# Redesigning an antibody Fv against a universal stress protein

The target is a protein of the universal stress protein family from Bacillaceae.

Target sequence (residues cited without a prefix): MFKRILLASDGSEHAAKATEKAVQLAQLTENSFIQVIYAVEGDSRLKSLSRDEERESRIHTTDEILKQGNVEYEITFMHGDAAKTVIQFANQNSFDLVVIGSRGLNPVKGMLLGSVSSKIAQQVTIPVLIVK

Starting Fv (heavy chain H:, light chain L:, each numbered sequentially): VH: EVQLVESGGGLVQPGGSLRLSCAASGFKIRRYEMHWVRQAPGKGLEWVGLIFPVVGLAIYDPKFQDRATISADNSKNTAYLQMNSLRAEDTAVYYCARFGFSPFDYWGQGTLVTVSS VL: DIQMTQSPSSLSASVGDRVTITCRASRDIYNELNWYQQKPGKAPKVLIYYADNLEEGVPSRFSGSGSGTDYTLTISSLQPEDFATYYCLQYSDYPFTFGQGTKVEIK

Folding the sequences together gives this model.
Amino acid sequence: MFKRILLASDGSEHAAKATEKAVQLAQLTENSFIQVIYAVEGDSRLKSLSRDEERESRIHTTDEILKQGNVEYEITFMHGDAAKTVIQFANQNSFDLVVIGSRGLNPVKGMLLGSVSSKIAQQVTIPVLIVK
Amino acid sequence: EVQLVESGGGLVQPGGSLRLSCAASGFKIRRYEMHWVRQAPGKGLEWVGLIFPVVGLAIYDPKFQDRATISADNSKNTAYLQMNSLRAEDTAVYYCARFGFSPFDYWGQGTLVTVSS
Amino acid sequence: DIQMTQSPSSLSASVGDRVTITCRASRDIYNELNWYQQKPGKAPKVLIYYADNLEEGVPSRFSGSGSGTDYTLTISSLQPEDFATYYCLQYSDYPFTFGQGTKVEIK
């Protein structure tokens, strides 16, 4: 059904639910692949760690869900405007589905909670799954 | 162990082109943003643009949009910058940089491009 | 585009002095700002990330602070090896933009 899934995560609880759902969908299709774009935002949670330790700490929840789901995946970091970046990834590449949380992708630059996922849903040209 | 090495600089005539390479080692470029930053002699740093090598998506500063192309070859672990229609003000040291967990955490040594007749 | 205004453009100070460099963004950048040190003929290196986090291996005399549009790099006790040019970078929105730089000269 969905062979190439684009998953946006920021490590939040909402992103964890979206990750779980992306895994469930990938498990329905042989040879599916999850491309994760991980939003690295101004977050002080990772202070005082080495570079490798910071990477692992930040992505841990997302990575653990994906590992336990035994799906093929890869994690790429992104910076800047999360909505713009996700829209450009989805619309300019061969993905079958975008999966995002209803909240959680850094709204600090925009405004309202959920405004990032709403913008993505409006401007992405492939199916979008918003996980509540 | 992370290393970035730029190459392809040199003397170019006005109206010509540059094609720079950024060979990476110690990491897979497909997991990061790869950026190009330039610095004219005696001047500050200027962001040119980036690529997400995993999907080939490039984003540019608008002032370079119409004459710059950033690309990547994941099998060679190498990013590229092509710029056309060069002018004297394009004379600069061109750096590639990885945009990892810490933004611009690793830079290459830079390669000098001189645009002069 | 987010404009970054960095001040001062240059300063002279003695070893042991406290040095303060500021960057102001044209709009809120949500702590998505780094500080870099560049010595002549070298690539920049990161000192501070996400406004106030010290990069591994950077001496503790460097610190970052600020929020919103106003950000500061402080060198608590200037050392001879701190002679360099310092830049801020915002990565809140594309295009990413640098401050114009602050040249620190030691008397």

All structures and binding outcomes described here are computed predictions, and none has been measured.

## The heavy-chain loops

Trial 1 makes the swap H:L57N, for which predicted binding is far lower. In CDR-H2, H:L57 rests against Q88 and F89 on a target helix, whereas the asparagine variant cannot be placed reliably on the target. A polar amide is probably a poor substitute for leucine against this largely nonpolar patch. The starting design remains the incumbent, the best design so far.

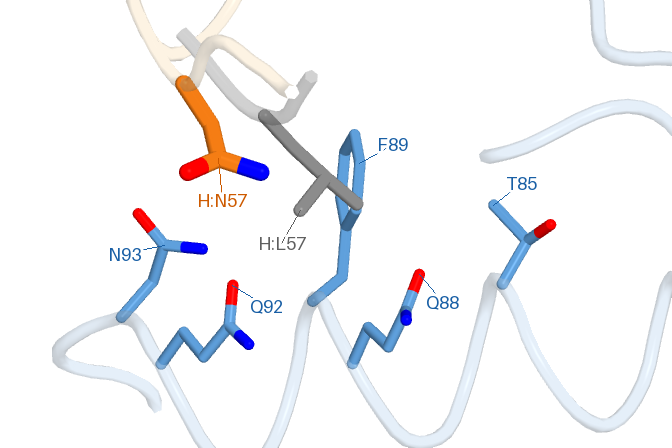
H:L57N near target Q88 and F89, with the old side chain gray, the new one orange and target residues blue. Throughout, dashed lines are the polar contacts of just the one model drawn; some don't hold up in repeat predictions, and the text doesn't count them.

Consider trial 2, H:G100F + H:S102E, which is predicted to help binding. In CDR-H3, the glycine's backbone hydrogen bond to H79 gives way to one between H:F100 and R55, and the new ring lies against R55 and F77. H:E102 forms a salt bridge with R51, where serine had no lasting contact. The Fv shifts, bringing H:R31 against E74 and taking H:F52 off T85 and F89. Both a ring and an acid plausibly suit this arginine-rich helix, but their contributions cannot be separated. Both swaps are carried forward.

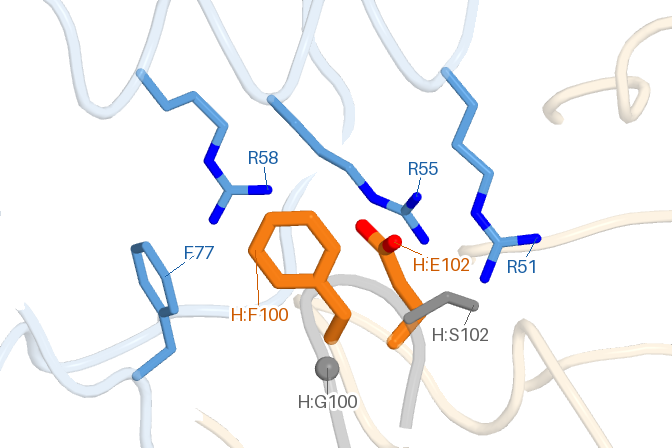
H:G100F + H:S102E with target R51, R55, R58 and F77.

## The light-chain side

In trial 3, the modelled interaction of the L:Y94D variant gains strength over the incumbent. The CDR-L3 tyrosine only grazes H79, while aspartate makes a hydrogen bond to it, and H:F99 gains contact with V40. A short hydrogen-bond acceptor seems to suit this histidine better than a bulky ring does. The swap is kept.

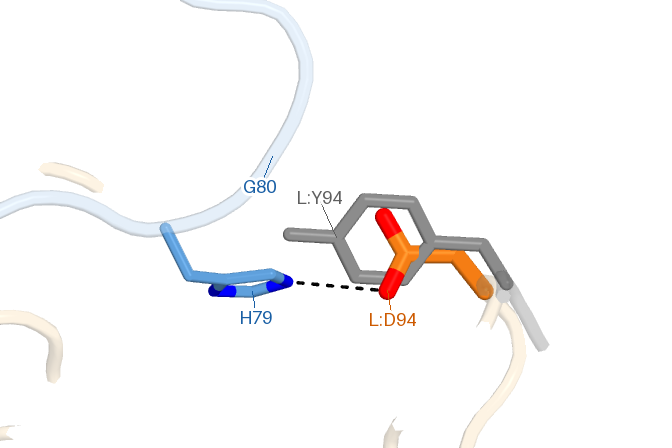
L:Y94D beside target H79 and G80.

The model suggests that L:E32R, in trial 4, leaves affinity about where it was. The CDR-L1 glutamate forms a salt bridge with K109, whereas arginine merely brushes G42. Since reversing the charge is tolerated, that bridge probably contributes little, as is common for ion pairs exposed to water. The incumbent keeps its glutamate.

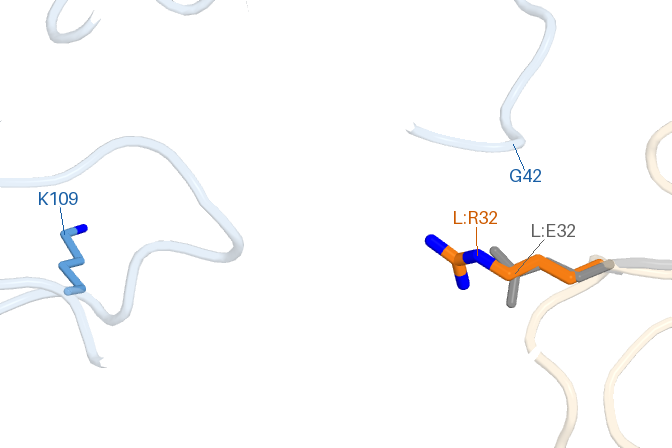
L:E32R with target G42 and K109.

By the model's reckoning, the L:Y30W + L:Y49W variant of trial 5 is a much weaker binder than the incumbent. In CDR-L1, L:W30 lies against K109 just as tyrosine does. In the framework, however, L:W49 loses the tyrosine's packing against R51, and elsewhere H:F99 leaves V40. The larger ring may fit poorly beside R51, although either swap could be responsible. Neither is kept.

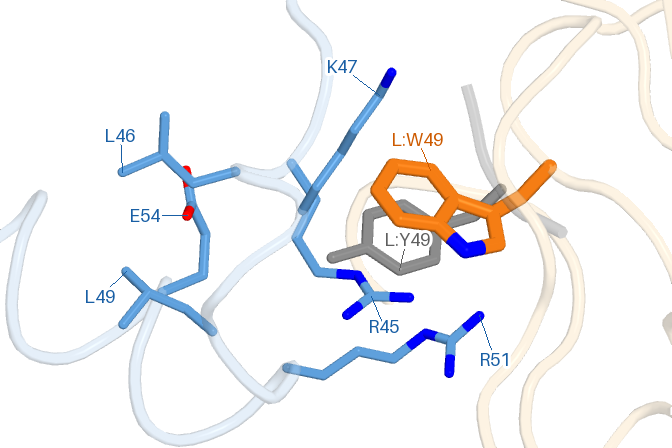
L:Y49W near target K47, L49 and R51.

## The heavy chain across the target's strands and helices

With H:F52I + H:F104Y, in trial 6, the binder is predicted to hold the target more firmly. The local contacts hardly explain why: H:I52 in CDR-H2 meets M78 as phenylalanine does, and either ring at H:104 in CDR-H3 only skims R51.

Elsewhere, the backbone of H:V55 gains a hydrogen bond to Q92, L:Y49 gains one to the backbone of R51, and H:L57 reaches K84, while H:F99 loses V40 and H:F100 loses I59. The benefit may come from a subtle resettling of the interface. The pair joins the incumbent.

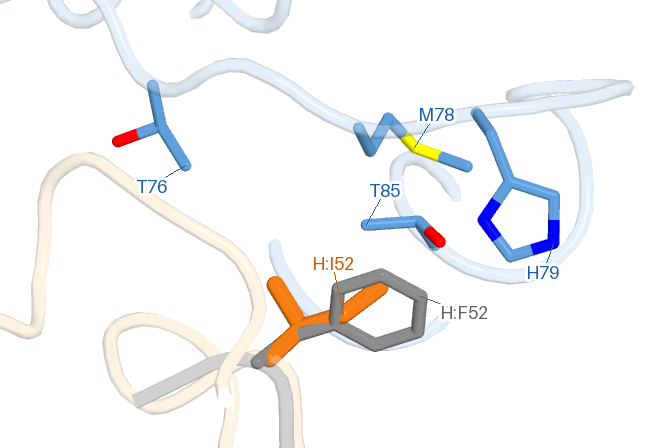
H:F52I with target T76, M78, H79 and T85.

For H:V55R + H:F100I, in trial 7, computed binding is far lower. In the incumbent, H:V55 of CDR-H2 sits against Q88 and F89, and H:F100 against R55 and F77. The variant has no dependable binding geometry. Adding charge at the first patch or removing the flat ring from the second could each be costly, and both swaps are dropped.

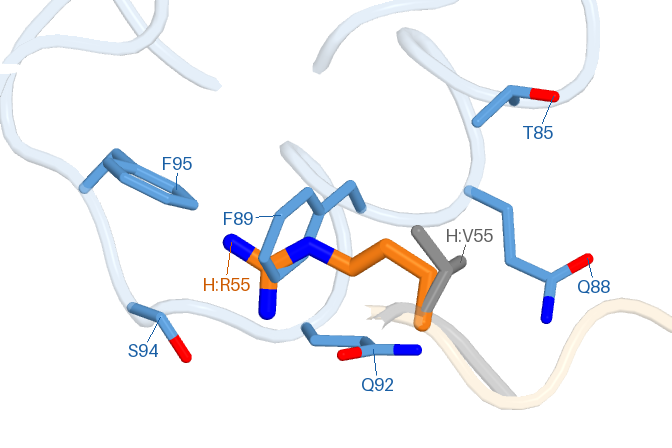
H:V55R, with the variant overlaid on the earlier design's pose, near target Q88, F89 and Q92.

Now take H:E33D, in trial 8, which is expected to hurt binding severely. The CDR-H1 glutamate contacts M78 and H79 and hydrogen-bonds to both the backbone and the side chain of H79. Aspartate keeps M78 and the backbone bond but loses the rest, and other contacts, including H:F101 with F77, also disappear. The charge is unchanged, so the likely cause is reach, aspartate being one methylene group shorter. Glutamate stays.

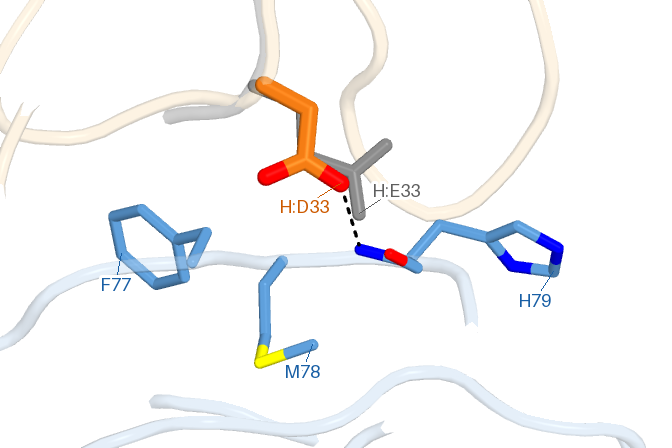
H:E33D beside target F77, M78 and H79.

## CDR-H3 and the surface around target R55

In trial 9, the predicted interaction of the H:K28R + H:F101I variant loses strength against the incumbent. Either basic residue at H:28, in CDR-H1, makes only glancing contact with E74. H:F101, by contrast, nestles among Y38, V40, R55, R58, I59 and F77, of which isoleucine retains just V40 and R55. An underfilled pocket is the likelier explanation, though the pairing leaves this unproven. The incumbent stands.

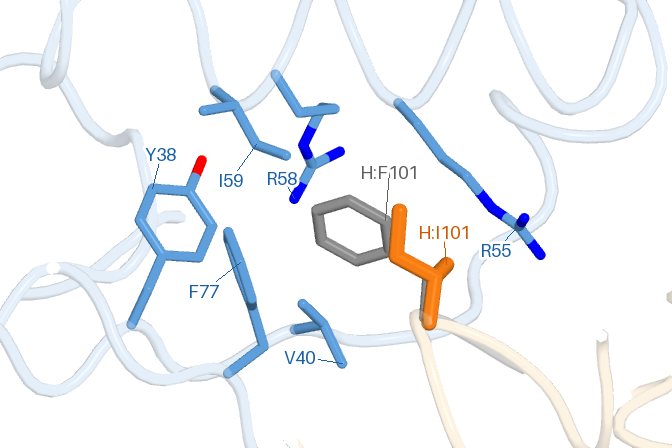
H:F101I among target Y38, V40, R55, R58, I59 and F77.

The model suggests that H:V55R + H:F101N, in trial 10, leaves affinity far lower than before. No trustworthy pose emerges, so the new contacts are unknown. Both swaps replace hydrophobic packing residues with polar ones, which could disrupt the F89 patch and the pocket by V40 together. Neither is adopted.

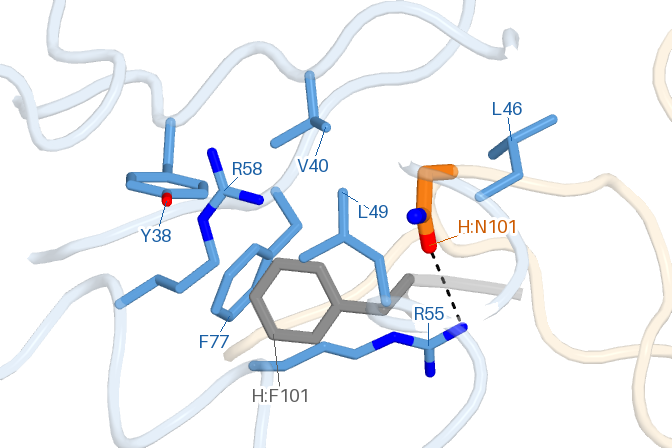
H:F101N with target Y38, V40, R55, R58 and F77.

Trial 11 tests H:F101Y, by the model's reckoning a weaker binder than the incumbent. Tyrosine keeps V40, R55 and R58 and adds a hydrogen bond to the backbone of R55, but it gives up Y38, I59 and F77. The bond from H:V55 to Q92 is also lost. Accommodating the hydroxyl appears to draw the ring away from hydrophobic partners, at a cost the new bond does not repay. Phenylalanine is retained.

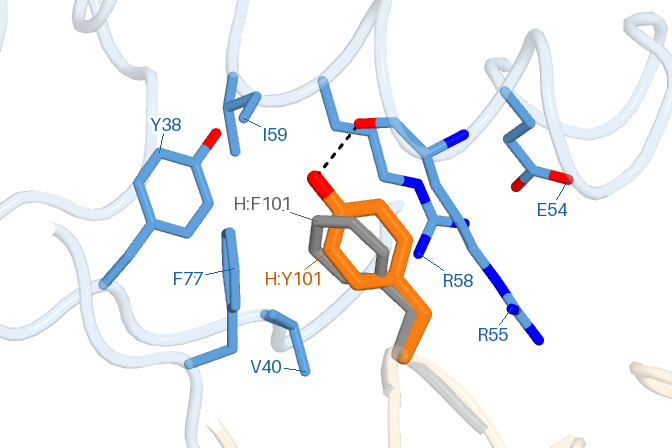
H:F101Y among target Y38, V40, R55, R58, I59 and F77.

With H:D105G + L:E56L, in trial 12, the binder is predicted to hold the target much less firmly. H:D105 lies against R55 and forms a salt bridge with it, while glycine makes no stable contact. The CDR-L2 position is marginal throughout, brushing S50 before and R51 after. Losing the acid beside R55, and perhaps loosening CDR-H3, probably matters more, but the swaps are not tested apart. Both are discarded.

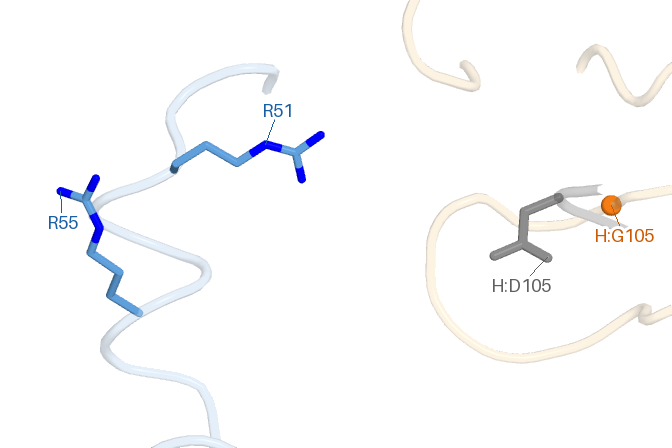
H:D105G with target R51 and R55.

## The hydrophobic contacts of CDR-H2 and CDR-H3

For H:V55R alone, in trial 13, predicted binding is far lower. Arginine still meets Q88 and F89 and hydrogen-bonds to Q92, but nearby H:L57 loses K84 and Q88, and H:R30 loses its bond to Q35. The long, charged side chain seems to dislodge its neighbor from the helix. This swap could by itself account for trials 7 and 10, which therefore say little about H:F100I or H:F101N. Valine stays.

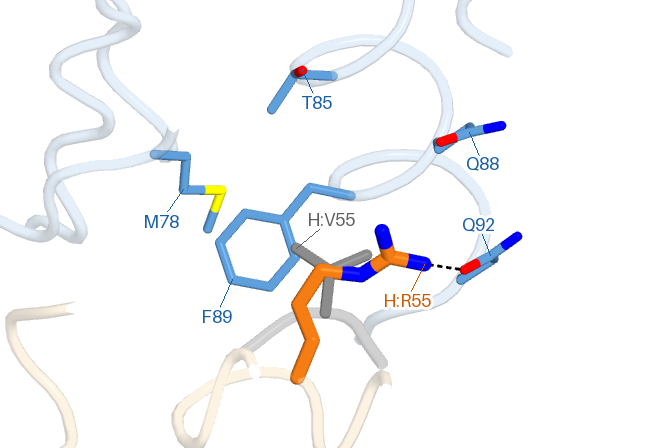
H:V55R near target T85, Q88, F89 and Q92.

Turn to trial 14, H:I52G + H:F100L, which is computed to hurt binding greatly. The variant cannot be positioned with any certainty. Glycine removes the side chain that covers M78, and leucine lacks the aromatic face that meets R55 and F77. Either loss might explain the result, and the incumbent is unchanged.

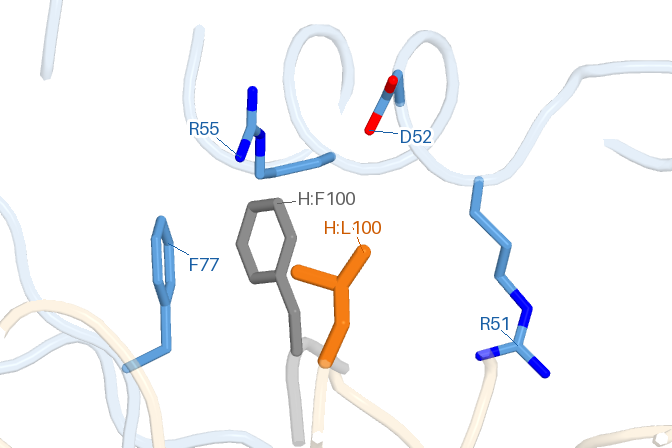
H:F100L with target R51, D52, R55 and F77.

In trial 15, the modelled interaction of the H:V54F + H:F101P variant is far weaker than the incumbent's. Again there is no reliable structure to inspect. H:V54 fits against T76 and F89, where phenylalanine may be too large, while proline removes the pocket-filling ring and constrains the CDR-H3 backbone. Neither swap is carried forward.

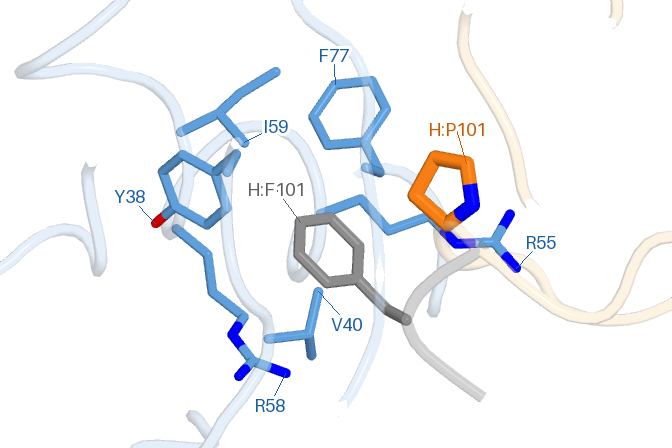
H:F101P, with the variant overlaid on the earlier design's pose, among target Y38, V40, R55, R58, I59 and F77.

## CDR-H1 and the strand around target E74

The model suggests that H:R30Q + H:Y32E, in trial 16, leaves affinity far lower than before. H:R30 forms a salt bridge with E74 and hydrogen-bonds to Q35 and, through its backbone, to T76, while H:Y32 leans on F77. The variant settles into no convincing pose. The swaps remove an aromatic contact and make the loop more negative near an acidic target residue, and either change could be harmful. The incumbent remains.

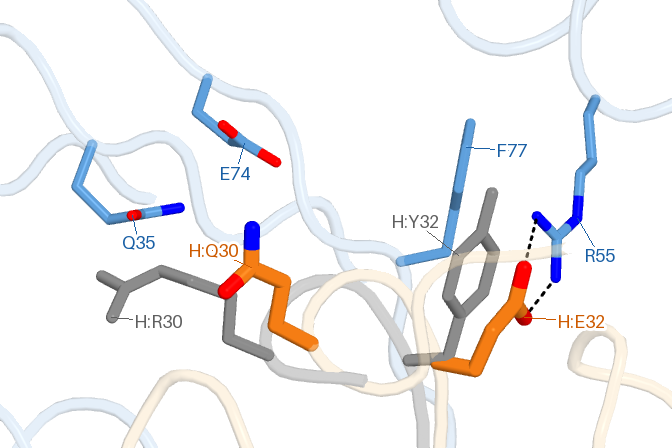
H:R30Q + H:Y32E with target Q35, R55, E74 and F77.

## The whole interface

The best design is the incumbent from trial 6, which carries H:F52I + H:G100F + H:S102E + H:F104Y + L:Y94D and is predicted to bind far better than the starting Fv.

Final sequence: VH: EVQLVESGGGLVQPGGSLRLSCAASGFKIRRYEMHWVRQAPGKGLEWVGLIIPVVGLAIYDPKFQDRATISADNSKNTAYLQMNSLRAEDTAVYYCARFFFEPYDYWGQGTLVTVSS VL: DIQMTQSPSSLSASVGDRVTITCRASRDIYNELNWYQQKPGKAPKVLIYYADNLEEGVPSRFSGSGSGTDYTLTISSLQPEDFATYYCLQYSDDPFTFGQGTKVEIK

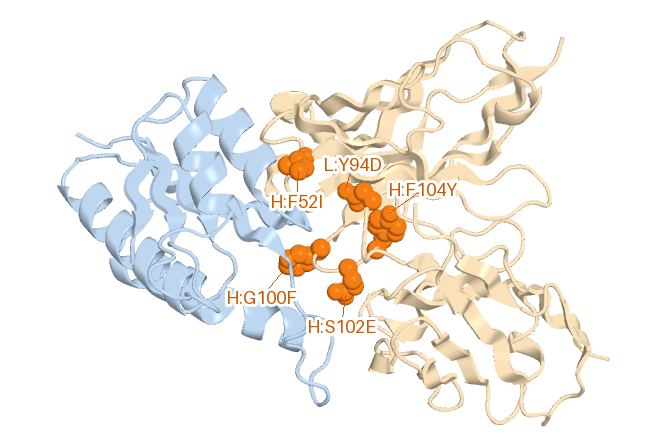
The final complex, with the target pale blue, the binder pale orange and side chains that differ from the start as orange spheres.

The predictions favor a CDR-H3 that combines aromatic rings with acids. Phenylalanine at H:101 fills the pocket bounded by Y38, V40, I59 and F77 better than tyrosine does. H:F100 covers R55 and F77, H:E102 pairs with R45, R51 and R55, and H:D105 pairs with R55, although the evidence for these positions comes from combined swaps. L:Y49 and L:E55 also engage R51.

Along the strand from E74 to H79, they favor polar groups of suitable reach, with glutamate at H:33 and aspartate at L:94 addressing H79. H:R30 and H:Y32, tested only together, supply a positive charge for E74 and a ring for F77. In CDR-H2, the favored design sets aliphatic side chains at H:52, H:54, H:55 and H:57 against T76, M78 and the helix bearing Q88 and F89.

The predictions argue against arginine at H:55, asparagine at H:57, a shorter acid at H:33, and trading the hydrophobic packing of H:F101 for a hydrogen bond.